Mutations in an antibody Fv against YebG

The target is the bacterial DNA damage-inducible protein YebG: MAVEVKYVVVRNGEEKMTFASKKEADAYDKMLDLADNLGEWLQQAPLALDEEQRDTLSFFLAEHKEMLTHILRGGAPQQADAKAAKPKGEKKAAAKAEGASEKQAA

The starting Fv, with its heavy (H:) and light (L:) chains each numbered sequentially, is: VH: EVKLVESGGGLVKPGGSLKLSCAASGFLFKYNDMSWIRQTPEKRLEWVATIYPYNGDIYYPDSVKGRFTISKDNARNTLYLQMSSLRSGDTALYYCTRRRIMRDYDVVWGQGTTVTVSS VL: DVLMTQTPLSLPVSLGDQASISCRSSQSLLNESGVSQLEWYLQKPGQSPKLLIYKASERFSGVPDRFSGSGSGTDFTLKISRVEAEDLGVYYCFQRSISSNTFGSGTKLEIK

The predicted pose of the binder on its target:
Amino acid sequence: MAVEVKYVVVRNGEEKMTFASKKEADAYDKMLDLADNLGEWLQQAPLALDEEQRDTLSFFLAEHKEMLTHILRGGAPQQADAKAAKPKGEKKAAAKAEGASEKQAA
Amino acid sequence: EVKLVESGGGLVKPGGSLKLSCAASGFLFKYNDMSWIRQTPEKRLEWVATIYPYNGDIYYPDSVKGRFTISKDNARNTLYLQMSSLRSGDTALYYCTRRRIMRDYDVVWGQGTTVTVSS
Amino acid sequence: DVLMTQTPLSLPVSLGDQASISCRSSQSLLNESGVSQLEWYLQKPGQSPKLLIYKASERFSGVPDRFSGSGSGTDFTLKISRVEAEDLGVYYCFQRSISSNTFGSGTKLEIK
């Protein structure tokens, strides 16, 4: 029997996600902070977005902040798509899922 | 409009298998917590499985662990539940649910698909 | 596993009555932030369940203020100050966490 340590990200009193490492948990928490900030800022956009659409866009941008930064520096999005074929989030999710669940669906 | 439509239910003998599907529309499926919840003929509600976005974590209660497998296809906006070794106690109306990623108390339920396990 | 005990199982009322439904968990639902992750649902005949209350006491958008949730830790109560015909159905409490979720057995609110 082994001791298993989990880090839980909690926001507004709600448990959002569990991670095997503090680094992963902190990264996810910072991503959600960024999504909140983007969502607040996007309220100023001249678009007819409902709350569902705005939250989704905010989370997409936050999850892909490296691609967003690349584009802001003048880069093309196809380059980051090739780089994202090895996504950090998917790697962490696979490792986390195996550690947190005895069985996973393919 | 956010919409979930379950399918794949039917009549199955004990020990059999079924695969349920849930077609999602009106939201970006990839970023939402997705779950299966069932309602027995006695009207009890039972959580069956959850798959999380981002890290891909999957959880089951002991009653179905090892027999049921939740999965999803983000490109097709579809959630699945592969059920095997079915028992009479698995007879239920199976709901697909989602919780909104930034407001997870904003939950949507489908209409359900019926699974009947009978000799 | 968290066990959720809901009482009563059947609650006959007259329209306009106050109704009170109890839910007790086998272990504390308080998280590290001091929030109880407890929800209340109503399922009307022929419909899927609808969220009424989250975090033990917060009304979901569009839920009338005659519904109120209270309690913390292990003991929770849903009250309806004046029952209307649209309130009839089965009420469920629900504890949720990342890895474990449990419904109470349900309370059928019906006309006396």

Every structure and binding outcome here comes from computational prediction, and none is measured.

The first design combines H:Y31F and H:Y105V. H:Y31 packs against the target's F59 and F60 and hydrogen-bonds to its E63, while H:Y105 grazes its E14 (target residues carry no prefix). Predicted binding places the pair level with the starting Fv, which remains the current lead. The pose shifts, H:F31 lies against T56 and F59, and H:V105 meets E14. The lost hydrogen bond seems dispensable, though other contacts change too.

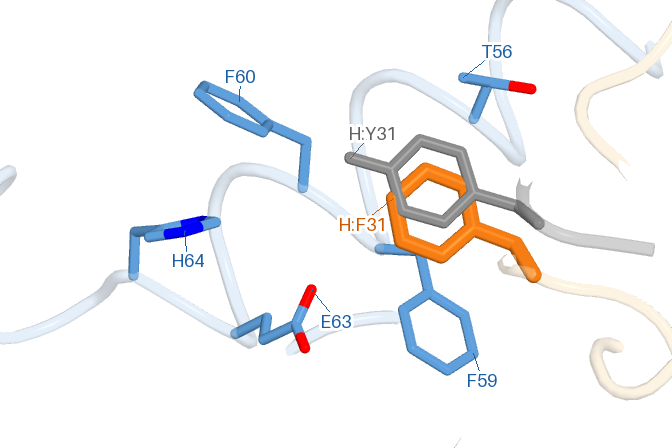
H:Y31F beside T56, F59, F60 and E63, with the old side chain gray, the new one orange and target residues blue. Only one of the repeated predictions is pictured each time, with dashes for its possible hydrogen bonds; only those that persist from model to model count as bonds in the text.

Next come H:P53W and L:I98R. H:P53 brushes M17, and L:I98 lies along the target strand from E15 to T18. The change sharply decreases predicted affinity and is dropped. H:W53 reaches F59 and E63, and L:R98 bonds to the K16 backbone, but the pose moves and H:Y52 loses M17. Either bulky replacement may disturb the fit along the strand.

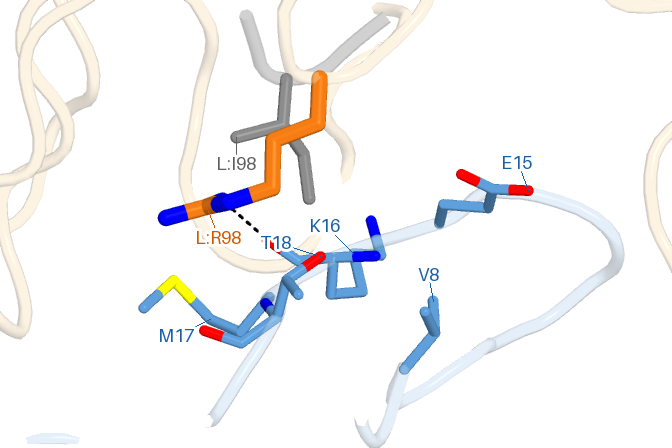
L:I98R beside E15, K16, M17 and T18.

H:Y52H and L:I98T alter two residues that both rest on M17. Together they impair modelled binding, so the current lead stands. H:H52 keeps its contact, whereas L:T98 touches E15 and hydrogen-bonds to T18 but leaves K16 and M17. A polar bond may be a poor substitute for isoleucine's broad nonpolar coverage.

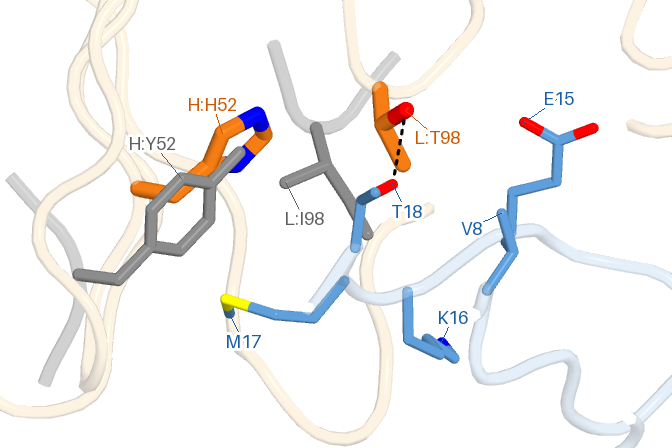
L:I98T and H:Y52H with E15, K16, M17 and T18.

H:Y54Q replaces a ring set among M17, F19, Y28 and M31, and H:Y59V replaces one that skims T18. The variant's predicted affinity falls steeply, and it is set aside. H:Q54 touches M17, Y28 and F59 but loses F19 and M31; H:V59 has no stable contact. Removing an aromatic ring from this hydrophobic patch is the likelier cause.

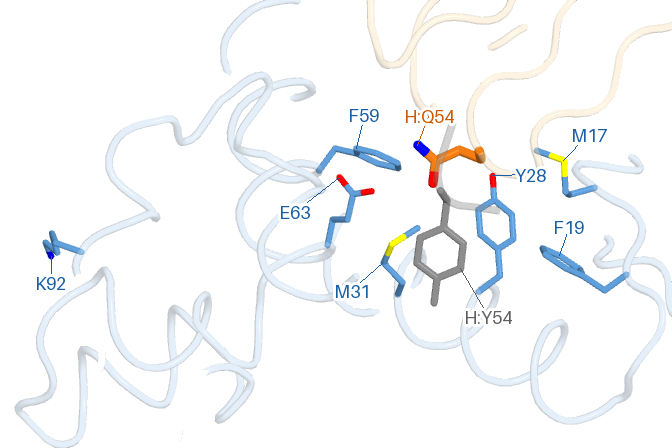
H:Y54Q among M17, F19, Y28, M31 and F59.

H:F29I changes a residue with no lasting target contact, and H:R103S removes a salt bridge to E51. The prediction puts this design ahead, and it becomes the current lead. Neither new side chain holds the target. In the shifted pose, H:K30 pairs with E63 and H:N55 meets F19, while H:R100 loses E52. The benefit may be indirect and cannot be assigned to either mutation.

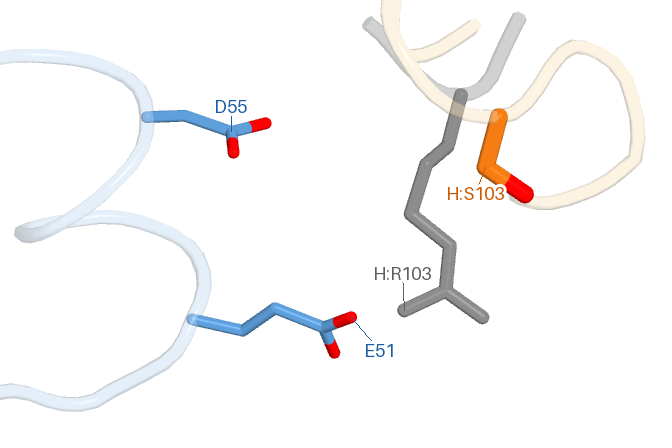
H:R103S with E51 and D55.

H:Y31F returns, now with H:G56N. The tyrosine contacts T56, F59 and E63, and the glycine hardly reaches the target's S101. Expected affinity barely changes, and the current lead is kept. H:F31 retains T56 and F59, and H:N56 finds no steady partner. Again the ring appears sufficient without its hydroxyl.

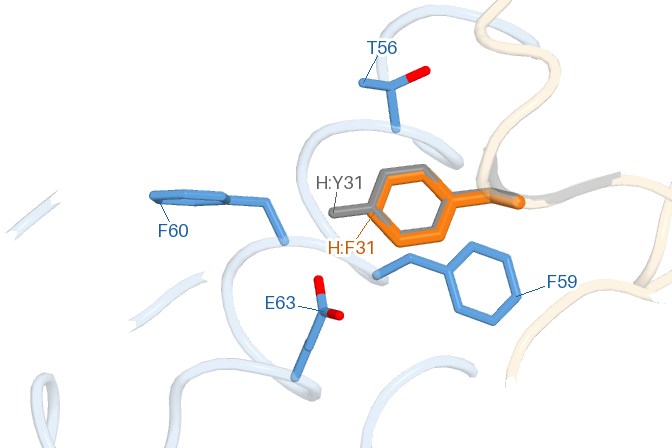
H:Y31F beside T56, F59, F60 and E63.

The next pair is H:N55Y and H:M102E. H:N55 touches M17 and F19 and bonds to the T18 backbone; H:M102 lies against A35, D36, D55 and F59. These mutations severely impair predicted binding and are discarded. The complex cannot be modelled with confidence, so new contacts are unknown. Glutamate could be repelled by D36 and D55, and tyrosine could crowd the strand.

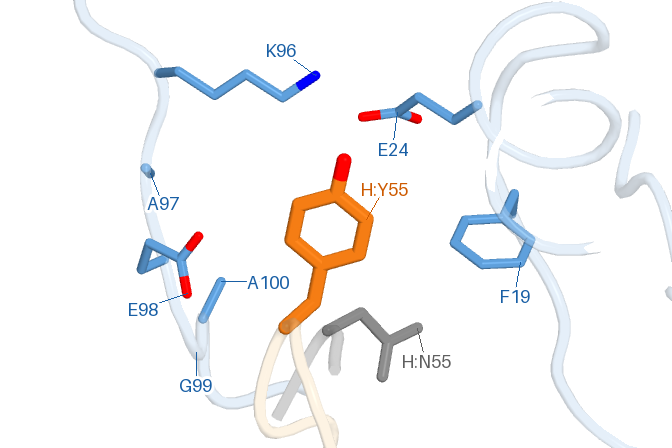
H:N55Y, overlaid on the earlier design's pose, near F19 and E24.

H:M102R changes the same methionine, alongside L:Q37M, which removes a hydrogen bond to E14. Computed affinity increases, and both mutations enter the current lead. The pose adjusts, with H:R102 forming a salt bridge to D55 and L:M37 resting against E14. A positive charge plausibly suits this acidic helical surface, although the light-chain mutation may contribute.

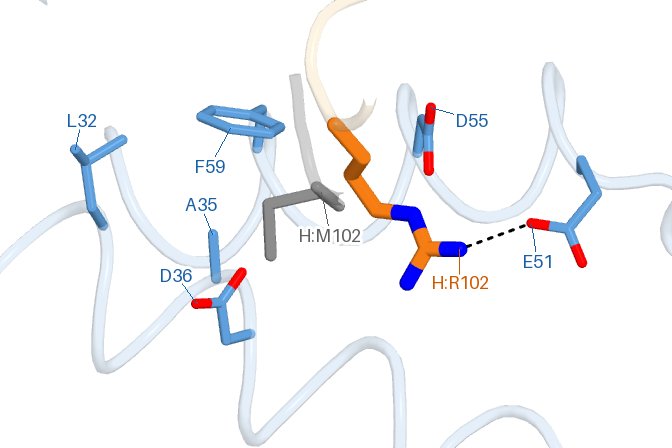
H:M102R near A35, D36, D55 and F59.

H:R100H and H:R102K replace two arginines that pair with D55, the former also with E51. The model ranks this design alongside the current lead, which stays. After a shift in pose, H:H100 hydrogen-bonds to D55, and H:K102 keeps the salt bridge and touches F59. Lysine seems able to supply the charge, and the bridge to E51 looks expendable.

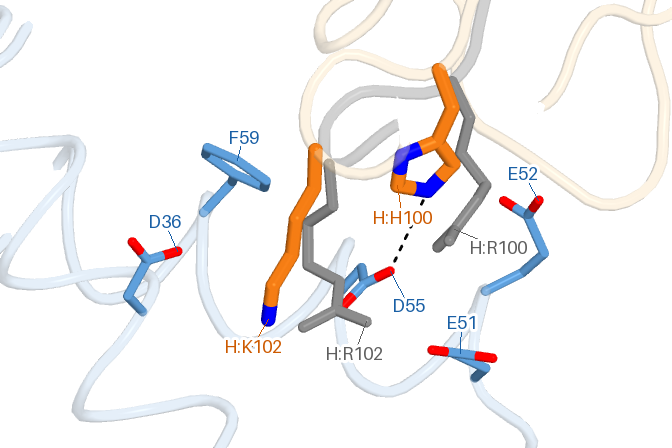
H:R102K and H:R100H with D36, E51, D55 and F59.

H:Y31I removes the ring at T56, F59 and E63, while H:D57Y enlarges a residue in faint contact with T18. The change lowers predicted affinity and is not kept. H:I31 touches D55 and F59, H:Y57 only skims the target, and the altered pose takes H:Y54 off M17 and F19. Since phenylalanine is tolerated at H:31, losing the aromatic ring may be responsible.

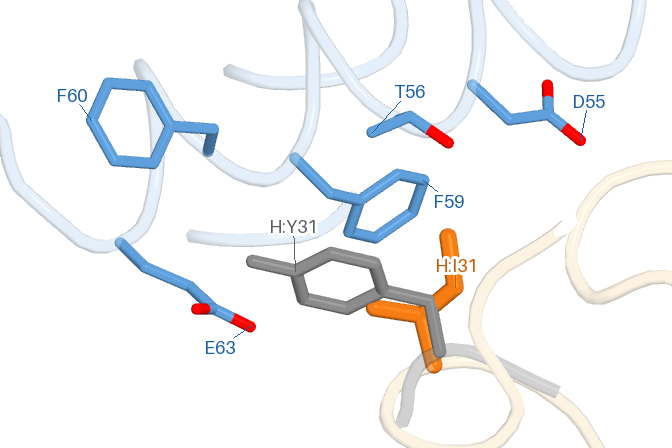
H:Y31I beside D55, T56, F59 and E63.

H:D104S is paired with L:A56V. The aspartate bridges to K16 but sits close to the like-charged E14; the alanine has no steady contact. These mutations improve modelled binding and join the current lead. H:S104 hydrogen-bonds to E14, L:V56 stays off the target, and the shifted pose brings H:Y31 onto F60. Relieving repulsion probably outweighs the lost salt bridge, though the serine is not tested alone.

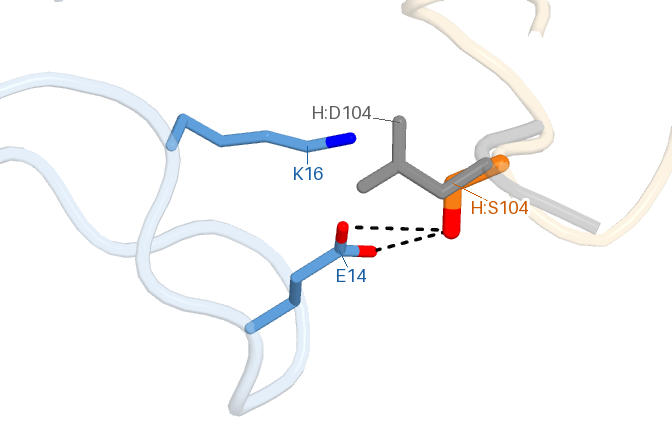
H:D104S with E14 and K16.

H:P53A and H:Y105E alter a proline that brushes M17 and a tyrosine that now lacks a stable partner. Predicted affinity is roughly maintained, and the current lead is unchanged. Neither replacement engages the target, consistent with peripheral positions. The pose moves and H:R102 loses hydrogen bonds to the A35 backbone and S58, apparently at little cost.

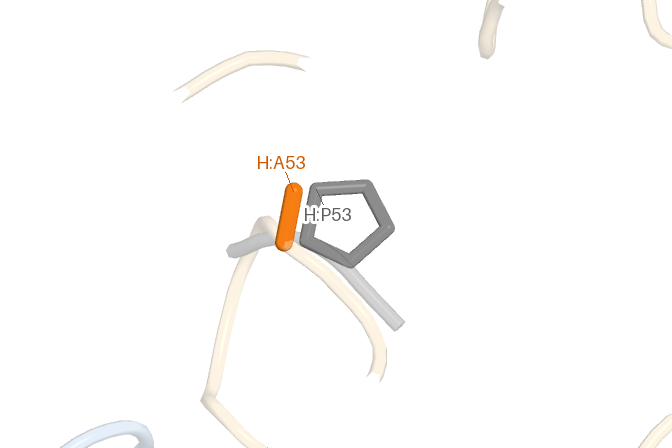
H:P53A, with no target residue close enough to be drawn.

L:N31H replaces a residue bonded to the G13 backbone, and L:I98D one that covers E15, K16 and M17. The prediction places the pair far below the current lead, and neither is retained. In the shifted pose L:H31 only grazes E15, while L:D98 brings a negative charge close to it. Repulsion and lost packing are likely causes, with the missing backbone bond perhaps adding to them.

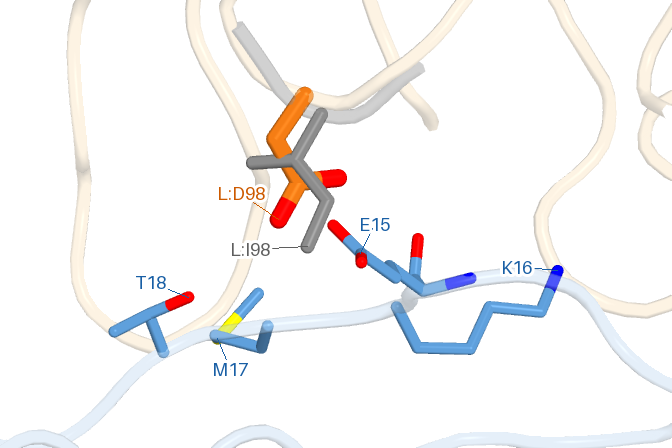
L:I98D with E15, K16 and M17, the old binder overlaid on the new pose.

Next are H:Y31H and H:D106S. The tyrosine spans T56, F59 and F60 and bonds to E63, and the aspartate lies near the acidic E51 and E52. The change decreases expected affinity and is dropped. H:S106 removes the like-charge pairing, but H:H31 loses T56 and F60 while keeping F59 and the E63 bond. This suggests that packing by a larger, less polar ring matters more than that bond.

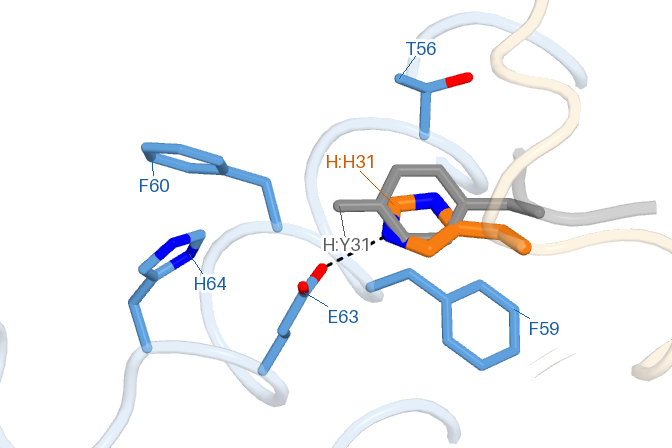
H:Y31H beside T56, F59, F60 and E63.

H:Y31H recurs with H:R102T, replacing an arginine that bridges to D36 and D55 and hydrogen-bonds to S58 and the A35 backbone. The combination weakens predicted binding, so the current lead holds. H:H31 again loses T56 and F60. H:T102 bonds to D55 and touches F59 but cannot form salt bridges. Either loss could explain the decline.

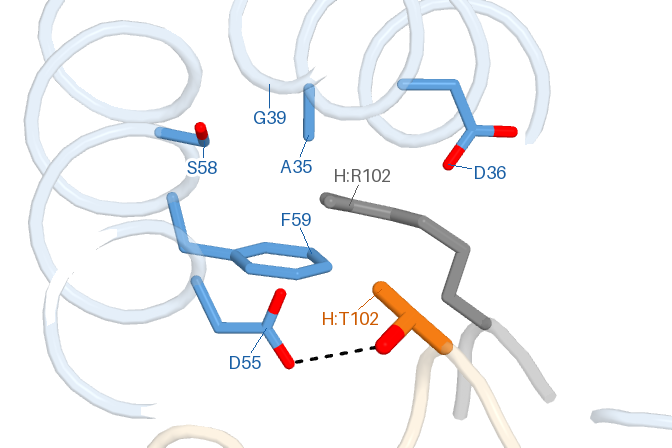
H:R102T near A35, D36, D55, S58 and F59.

H:L28G removes a side chain resting on T56, and H:P53N replaces the proline at the edge of M17. Computed affinity stays about the same, and the mutations are not carried forward. H:G28 scarcely reaches T56, while H:N53 hydrogen-bonds to the target's Y28. The leucine may contribute little, or the new bond may offset its loss.

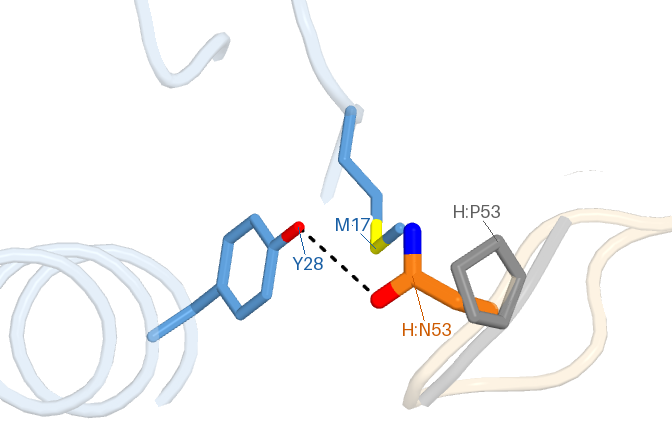
H:P53N with M17 and Y28.

H:Y54D and H:R102D replace the ring among M17, F19, Y28 and M31 and the arginine paired with D36 and D55. The model ranks this design far behind the current lead, and it is discarded. The pose shifts, H:D54 barely reaches M17 and Y28, and H:D102 touches F59 but sits near the like-charged D55. Lost hydrophobic packing and charge repulsion probably both count.

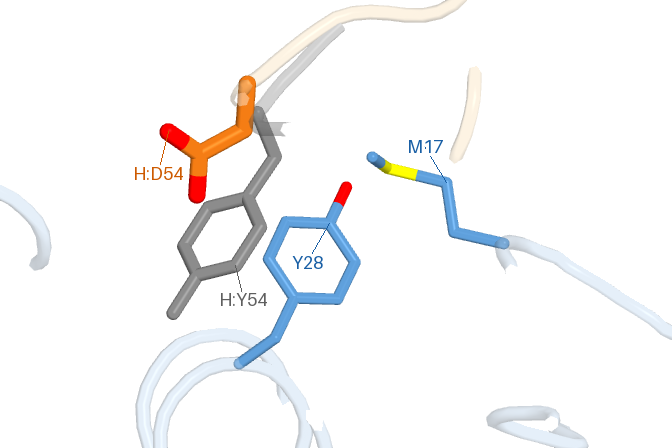
H:Y54D with M17 and Y28, the old binder overlaid on the new pose.

The best design carries H:F29I, H:M102R, H:R103S, H:D104S, L:Q37M and L:A56V. It has a confidently modelled interface and is predicted to bind far better than the starting Fv: VH: EVKLVESGGGLVKPGGSLKLSCAASGFLIKYNDMSWIRQTPEKRLEWVATIYPYNGDIYYPDSVKGRFTISKDNARNTLYLQMSSLRSGDTALYYCTRRRIRSSYDVVWGQGTTVTVSS VL: DVLMTQTPLSLPVSLGDQASISCRSSQSLLNESGVSMLEWYLQKPGQSPKLLIYKVSERFSGVPDRFSGSGSGTDFTLKISRVEAEDLGVYYCFQRSISSNTFGSGTKLEIK

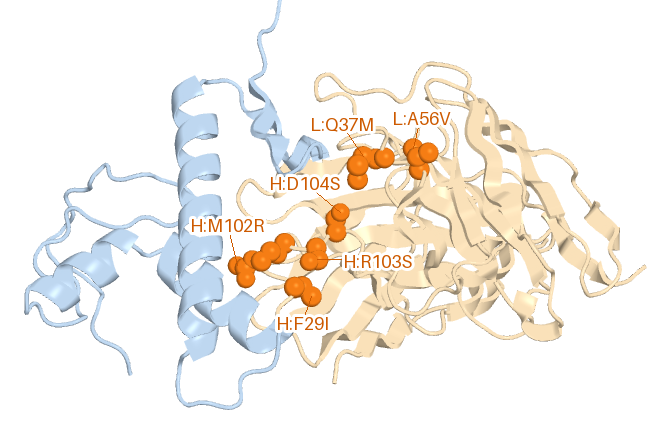
The final complex, with the target pale blue, the binder pale orange and the side chains that differ from the start shown as orange spheres.

For YebG, the predictions favor three nonpolar anchors: tyrosine at H:54 among M17, F19, Y28 and M31; tyrosine or phenylalanine at H:31 against T56 and F59; and isoleucine at L:98 along E15 to M17. Around them, they favor arginine or lysine at H:102 facing D55, and neutral side chains near E14, such as serine at H:104 and methionine at L:37. Salt bridges from H:K30 to E63, H:R98 to E52 and L:R96 to E14 complete the modelled interface, though those positions are untested.

The predictions disfavor acidic residues at H:102, H:54 and L:98, polar or charged replacements at the latter two, and histidine or isoleucine at H:31. Designs with small residues at H:53 or changes at H:105 are tolerated, whereas the one with tryptophan at H:53 fares poorly. Because every design changes two residues, these preferences are inferences, firmest where a pattern recurs with different partners.